Side-chain changes in a minibinder against a Parvularcula DNA-binding stress protein

The target is a DNA-binding stress protein from Parvularcula.

Target sequence: MATTETIAQKLLQVLGNTYVLYGKTHSYHWNVTGARFHALHNLFEEHYRAMWESLDDIAERIRTLGVTAPLSTREMAEASSIKENDNAVPSADTMLQNLVSDHTTWLEDAEGALDEASDVGDTGTEDLLSTLIAAHEKMRWMLKSSIDD

Starting binder, 78 residues: SDDDDGGGTPEEREERKKRKKFRRNFKLFLKILQNFLEDIENDPNPTEQQYDDFRDFARENFEYYFDEEEREFLRRAF

The two are predicted to dock like this:
């Protein structure tokens, strides 16, 4: 049976995913090179800023449900199903492919959280997740559209 | 029980879960499309490419959020 605690646990995963994906996108913003530098540098900035802003929305929803938000980056990384970047800088197309894959994971987990919120009638969590899912779908589309043939 | 009309058989419960997920996915699909369209609607001079991009985006999400049976149902409804 879905409960407030179950919803909060799903949101903790979404928060962790968002934090890790934010960090990966911010890191690629620092490290991207090549002919598409200006376009990708700006695209990654738009995306990491949007994800950074959403962290508060997710964490404060967790708090509204009566659960403590993570106190450390370690806790956020442990809650995430998205893996951190490797210590080697990949090509721009590999950066884009990695981010598309990661947004897909983010979306799958967020859809699972949305199912749980819907099952218990948690309208506030449903509204939040639907808004974030739409944003991440668009971010993934933009990343995918940036990959060279 | 033969007269069980609310709790249902395992098959009836599974069908209700599918219908609930279909309705949730339909609402989400419309929100995703609306969010994309807002950029085009806010552009004073929208291009044909923007509309082509929207149609491709819409098709991709239609295929992602609905299985073949659900897509066939939606095609008949619209």
């Amino acid at each position: 049976m879905a409960t407030t605690e179950t919803i909060a646990q799903k949101l903790l995963q979404v928060l962790g995913n968002t934090y890790v994906l934010y960090g990966k996108t911010h890191s690629y913003h620092w490290n991207v090179t090549g002919a598409r530098f200006h376009a990708l540098h700006n695209l990654f900035e738009e995306h990491y800023r949007a994800m950074w802003e959403s962290l508060d929305d997710i964490a404060e929803r967790i708090r509204t449900l009566g659960v403590t938000a993570p106190l450390s980056t370690r806790e956020m990384a442990e809650a995430s199903s998205i893996k951190e970047n490797d210590n080697a800088v990949p090509s721009a197309d590999t950066m884009l492919q990695n981010l598309v894959s990661d947004h897909t994971t983010w979306l799958e987990d967020a859809e699972g959280a949305l199912d749980e919120a819907s099952d218990v009638g948690d309208t506030g969590t449903e509204d939040l997740l639907s808004t974030l899912i739409a944003a991440h779908e668009k971010m993934r589309w933009m990343l995918k559209s940036s990959i060279d043939d | 029980s033969d007269d069980d009309d609310g709790g249902g058989t395992p098959e009836e419960r599974e069908e209700r879960k599918k219908r609930k997920k279909f309705r949730r996915n339909f609402k989400l699909f419309l929100k995703i499309l609306q969010n994309f369209l807002e950029d085009i609607e806010n552009d004073p001079n929208p291009t044909e490419q923007q509309y082509d991009d929207f149609r491709d985006f819409a098709r991709e999400n239609f295929e992602y959020y609905f299985d073949e049976e659900e897509r066939e149902f939606l095609r008949r409804a619209f």

All structures and binding effects described here are computed predictions, not measurements.

Trial 1 makes the change D53E in binder helix 3, where Asp53 rests against target Trp141. With D53E, predicted binding is about equal to that of the starting binder, which remains the working design. Glu53 also rests on Trp141, suggesting room for a longer acidic side chain, although binder Lys21 loses its salt bridge to target Asp115.

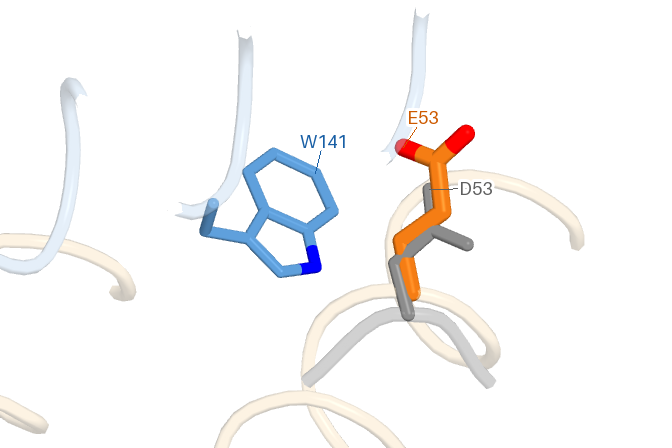
D53E beside target Trp141, with the old side chain gray, the new one orange and the target blue. Dashes in these pictures mark polar contacts in a single prediction; some don't hold up in repeat predictions, and the text doesn't count them.

Trial 2 combines K20Y/K31D/F36H/N61Q. Binder Lys31 and Phe36 pack against target Ser130 and Trp141, respectively, while Lys20 grazes target Ser118 and Asp119, and Asn61 grazes Glu137. The variant is predicted to bind much worse and is dropped. No reliable complex emerges. An added acid facing an acid-rich surface and a more polar ring beside Trp141 are both plausible causes.

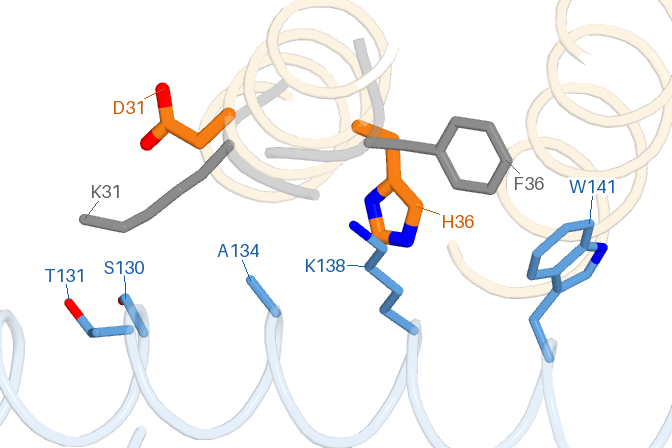
K31D and F36H overlaid on the earlier pose, with target Ser130, Thr131, Ala134, Lys138 and Trp141.

Trial 3 tests E14K in binder helix 2, where Glu14 has no lasting contact with the target. After E14K, the binder is predicted to bind more tightly, and this becomes the working design. Lys14 has no lasting contact either, so contacts do not explain the gain. Long-range attraction to the acidic site is one possibility.

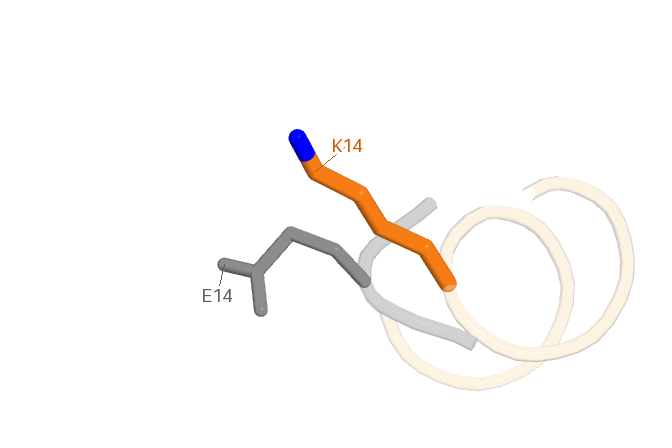
E14K, with no target residue near enough to be drawn.

Trial 4 introduces I32K in helix 2, replacing an isoleucine that lies against target Ala134 and Glu137. Under I32K, computed affinity falls steeply, and the change is discarded. The variant has no dependable bound position. Despite the nearby glutamate, the spot probably needs nonpolar packing and cannot accommodate a partly buried charge.

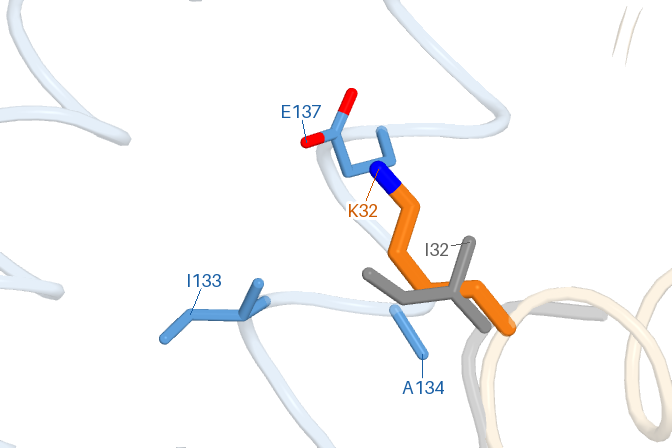
I32K overlaid on the earlier pose, with target Ile133, Ala134 and Glu137.

Trial 5 makes R24Q in helix 2. Arg24 forms a salt bridge with target Asp115 and packs against Leu114 and Ser118. With R24Q, modelled binding is far weaker than for the working design, which stands. The placement of the binder becomes uncertain, likely because neutral, shorter glutamine cannot replace the charge pair.

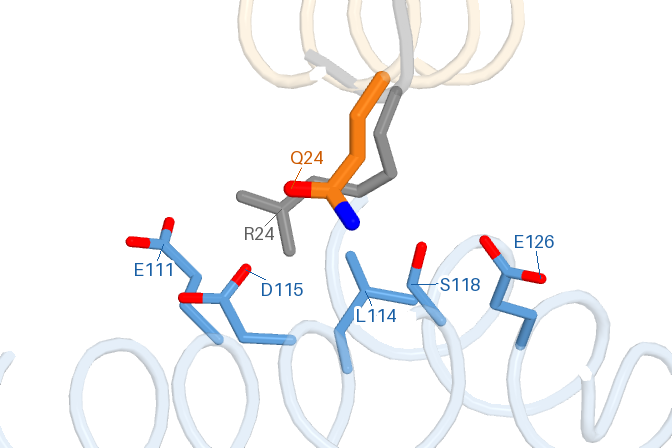
R24Q with target Glu111, Leu114, Asp115, Ser118 and Glu126.

Trial 6 tests Y65R in helix 3, where Tyr65 hydrogen bonds to target Glu111 and Glu137 and leans on Glu111. The change is predicted to make the binder bind much better and is carried forward. Arg65 forms salt bridges with both glutamates, and a positive charge probably suits this acidic pair better than a neutral hydroxyl. Binder Arg24 also gains a salt bridge to target Asp119, while binder Tyr64 loses its hydrogen bond to Glu111.

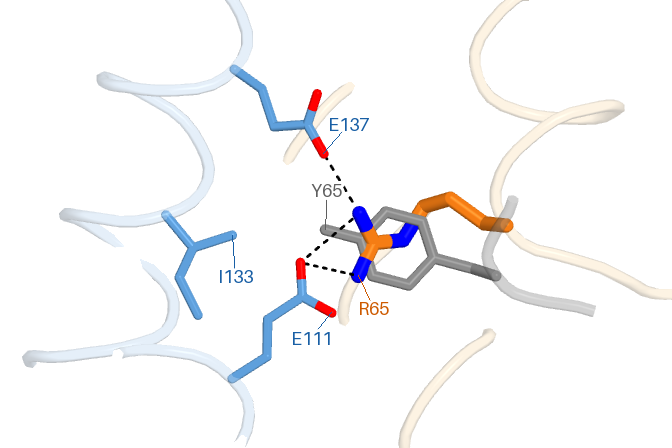
Y65R with target Glu111, Ile133 and Glu137.

Trial 7 combines R24A/K31E/D53N/N61T. Binder Arg24 now pairs with target Asp115 and Asp119, and Lys31 touches target Ser130 and hydrogen bonds to Thr131. Asp53 lies on target Trp141, and Asn61 only brushes Glu137. After these changes, the binder is expected to bind far more loosely, and none is kept. No convincing complex is found. Losing Arg24 may suffice, given trial 5, although the charge reversal at position 31 could contribute.

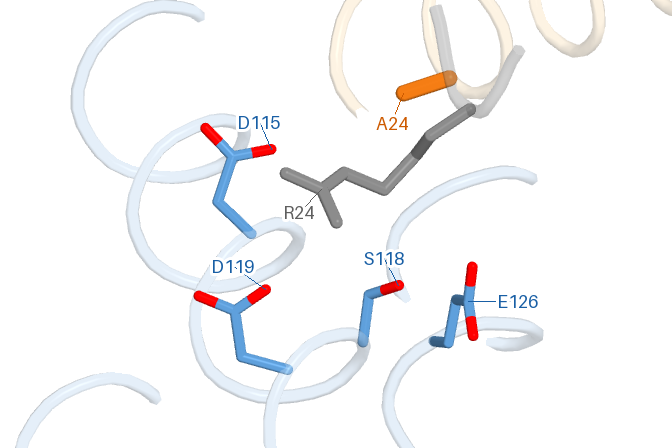
R24A overlaid on the earlier pose, with target Asp115, Ser118, Asp119 and Glu126.

Trial 8 makes F36I in helix 2, where Phe36 packs against target Lys138 and Trp141. Under F36I, predicted affinity moves downward, so phenylalanine stays. Ile36 touches the same two residues, but binder Arg24 shifts and loses its salt bridge to target Asp119. A flat aromatic ring may seat the helix against the tryptophan better than a smaller, branched side chain.

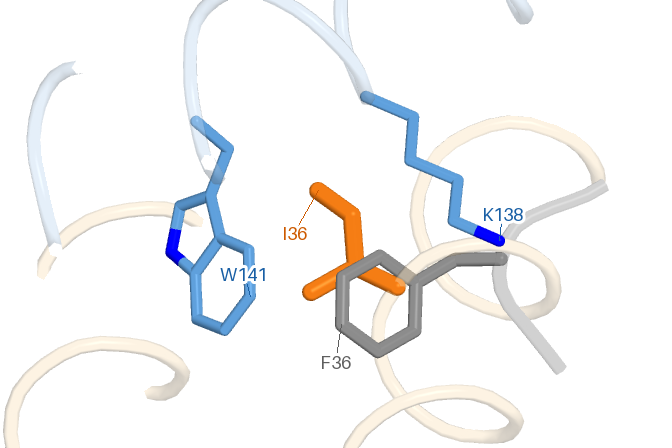
F36I with target Lys138 and Trp141.

Trial 9 combines K31I/F36L/D39E/E60D. Binder Lys31 contacts target Ser130 and Thr131, and Phe36 contacts Lys138 and Trp141. Asp39 forms a salt bridge with target Lys138, while Glu60 skims Trp141 and Lys144. With this set, computed binding is much weaker, and the working design is unchanged. The binding arrangement is unresolved. Removing both a hydrogen-bonding lysine and an aromatic ring could account for this, but their effects cannot be separated.

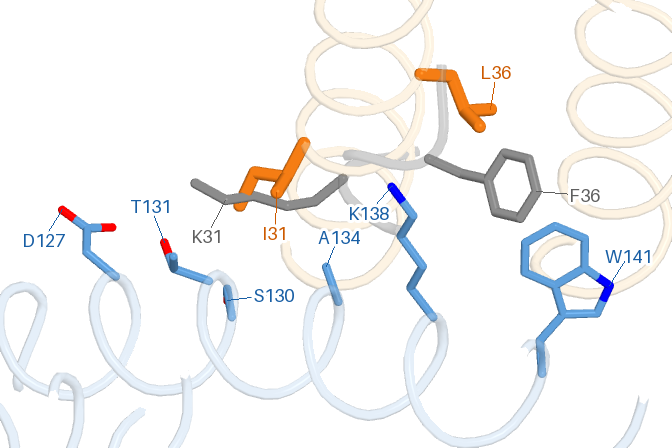
K31I and F36L with target Asp127, Ser130, Thr131, Ala134, Lys138 and Trp141.

Trial 10 tests R24K/I32T/F36Y/F57A. Binder Arg24 engages target Asp115, Ser118 and Asp119, and Ile32 covers Ile133, Ala134 and Glu137. Phe36 and Phe57 both meet target Trp141, with Phe36 also touching Lys138 and Phe57 touching Glu137. The combination is predicted to bind far worse and is set aside. Lys24 keeps the salt bridge to Asp115 but not to Asp119, and Tyr36 keeps its predecessor's contacts. Thr32 hydrogen bonds to Glu137 but leaves Ile133 and Ala134, and Ala57 reaches only Trp141. The reduced nonpolar packing probably outweighs the new polar contacts.

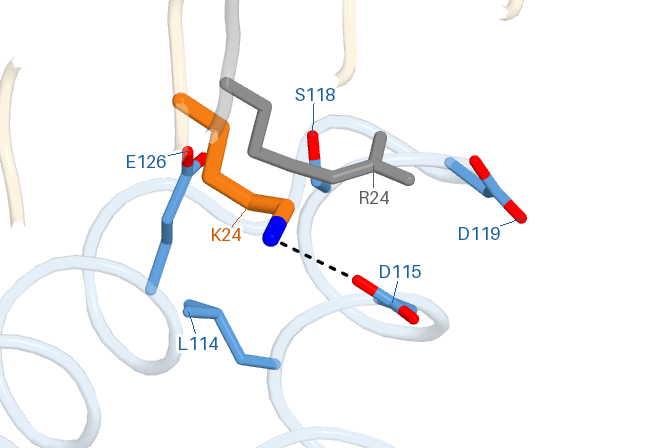
R24K with target Leu114, Asp115, Ser118, Asp119 and Glu126.

Trial 11 combines E38S/N61Q/Y64K/R65Y. Binder Glu38 has no consistent target contact, Asn61 lightly touches target Glu137, and Tyr64 grazes Glu111, Glu137 and Arg140. Arg65 holds salt bridges to both glutamates. After these changes, the binder is predicted to bind more tightly, and all four enter the working design. Lys64 takes over both salt bridges, despite lying near positively charged Arg140. The restored Tyr65 hydrogen bonds to both glutamates, Gln61 hydrogen bonds to Glu137, and Ser38 stays out of contact. Moving the charge seems to permit a fuller polar network, though no single change can be credited.

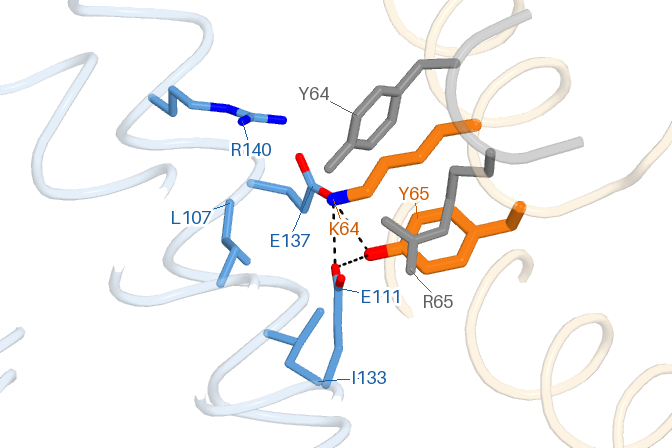
Y64K and R65Y with target Leu107, Glu111, Ile133, Glu137 and Arg140.

Trial 12 applies I32K to this new working design, in which Ile32 still sits against target Ala134 and Glu137. Under I32K, modelled affinity drops sharply, and isoleucine is retained. As in trial 4, no trustworthy complex results. The stronger network nearby apparently cannot compensate for a charge in this nonpolar contact.

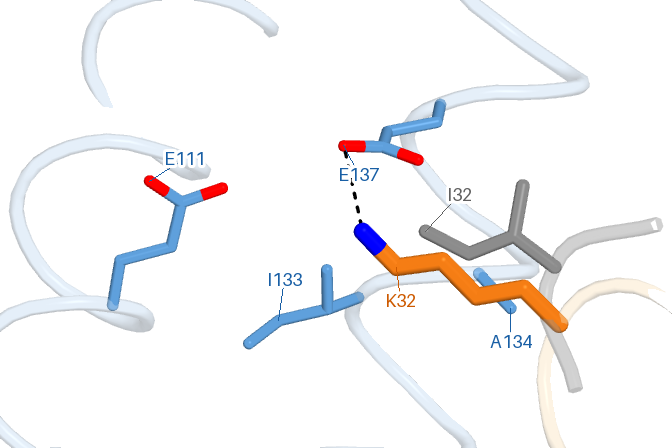
I32K with target Glu111, Ile133, Ala134 and Glu137.

Trial 13 tests K20L/D53Y/F57L/Y65Q. Binder Lys20 hydrogen bonds to the backbone of target Ser118, and Asp53 touches Trp141. Phe57 spans target Glu137, Lys138 and Trp141, while Tyr65 hydrogen bonds to Glu111 and Glu137. With these changes, predicted binding is far weaker, and the variant is dropped. Tyr53 still meets Trp141, but Leu20 and Gln65 have no stable contact, and Leu57 only grazes Glu137. Losing contacts at three positions together is the likely cause.

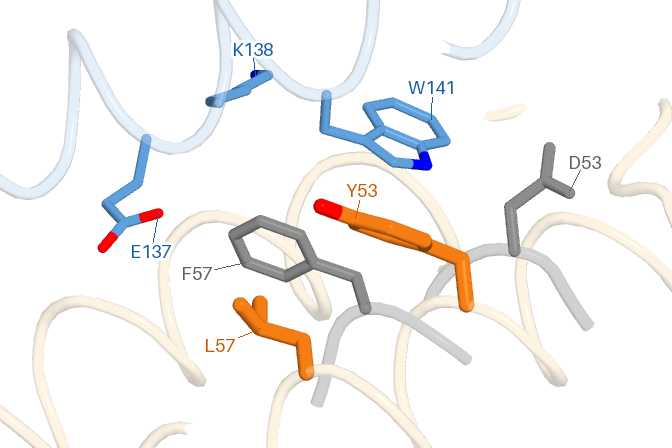
F57L and D53Y with target Glu137, Lys138 and Trp141.

Trial 14 combines K21E/R24I/L28V/F36L, all in helix 2. Binder Lys21 brushes target Asp115, while Arg24 pairs with it and rests on Leu114. Leu28 packs against target Ser130 and Ile133, and Phe36 against Trp141. The variant is expected to bind much worse and is not adopted. Glu21 brings a like charge near Asp115, and Ile24 touches Leu114, Ser118 and Glu126 but cannot form a salt bridge. Val28 no longer reaches Ile133, although Leu36 still meets Trp141. Poorer charge matching and thinner packing probably both contribute.

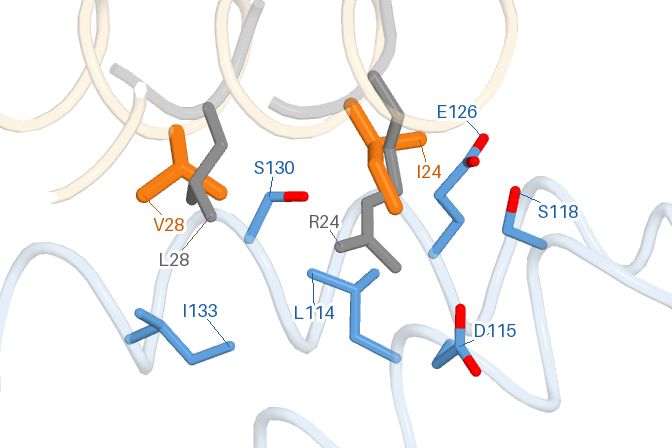
R24I and L28V with target Leu114, Asp115, Ser118, Glu126, Ser130 and Ile133.

Trial 15 makes L28E alone, replacing the leucine that lies on target Ser130 and Ile133. After L28E, the binder is predicted to bind far more loosely, so leucine stays. The variant cannot be placed reliably on the target. A carboxylate is probably costly to bury against Ile133, particularly with target acids close by.

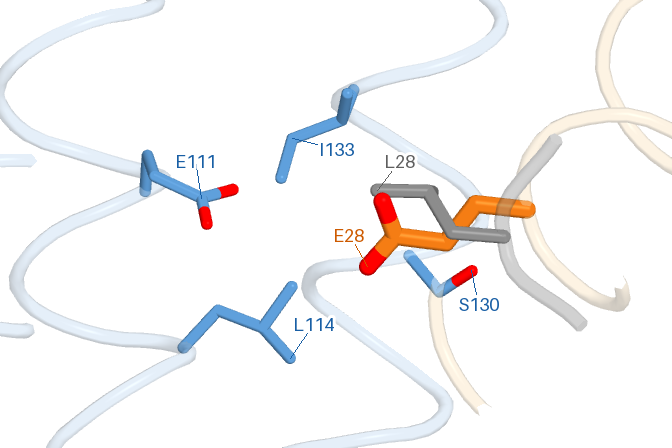
L28E with target Glu111, Leu114, Ser130 and Ile133.

Trial 16 tests K17R/K31A/I32F/Q61K. Binder Lys17 skims target Asp119, and Lys31 contacts Ser130 and Thr131. Ile32 packs against target Ala134 and Glu137, and Gln61 hydrogen bonds to Glu137. Under this combination, computed affinity falls steeply, and the working design stands. No well-defined complex is obtained. Phenylalanine may be too bulky at position 32, and alanine cannot hydrogen bond to Thr131, but neither effect is isolated.

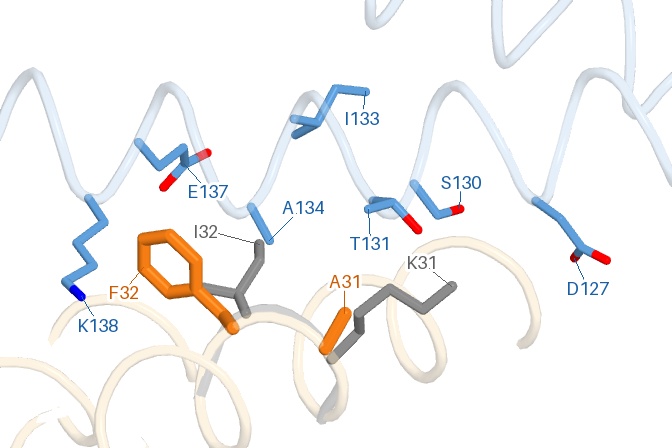
I32F and K31A with target Asp127, Ser130, Thr131, Ile133, Ala134, Glu137 and Lys138.

The best design overall comes from trial 11 and differs from the start by E14K/E38S/N61Q/Y64K. It is predicted to bind far better than the starting binder, with a confidently modelled interface.

Final binder: SDDDDGGGTPEERKERKKRKKFRRNFKLFLKILQNFLSDIENDPNPTEQQYDDFRDFAREQFEKYFDEEEREFLRRAF

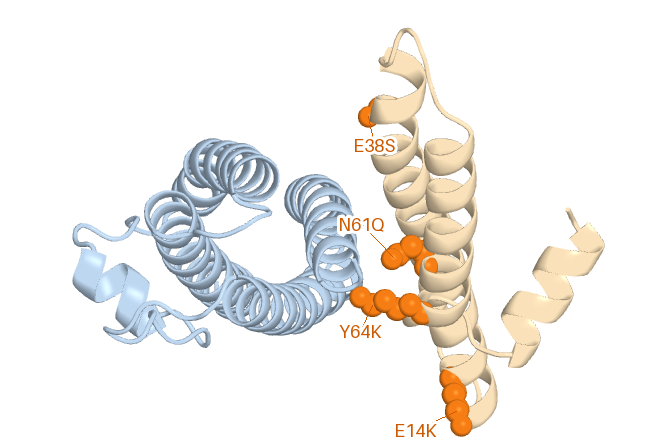
The final complex, with the target pale blue, the binder pale orange and side chains that differ from the start as orange spheres.

The predictions favor a binder with a nonpolar center flanked by positive charges. Binder Leu28 and Ile32 cover the target around Ile133 and Ala134, and Phe36 and Phe57 meet Trp141. Binder Arg24 pairs with target Asp115, while target Glu111 and Glu137 are best served by a shared cation, either Arg65 or Lys64 supported by Gln61 and Tyr65. Binder Lys31 at target Thr131 and Asp39 at target Lys138 complete the interface, although neither is changed alone. Position 53 tolerates either acid, and lysine is preferred to glutamate at position 14, outside the interface.

The predictions most clearly disfavor glutamate at position 28, lysine at 32 and loss of the charge at 24. Replacing the ring at 36 with isoleucine carries a smaller penalty. Smaller side chains at 28, 32 and 57 also appear unfavorable, though that evidence comes only from combined changes.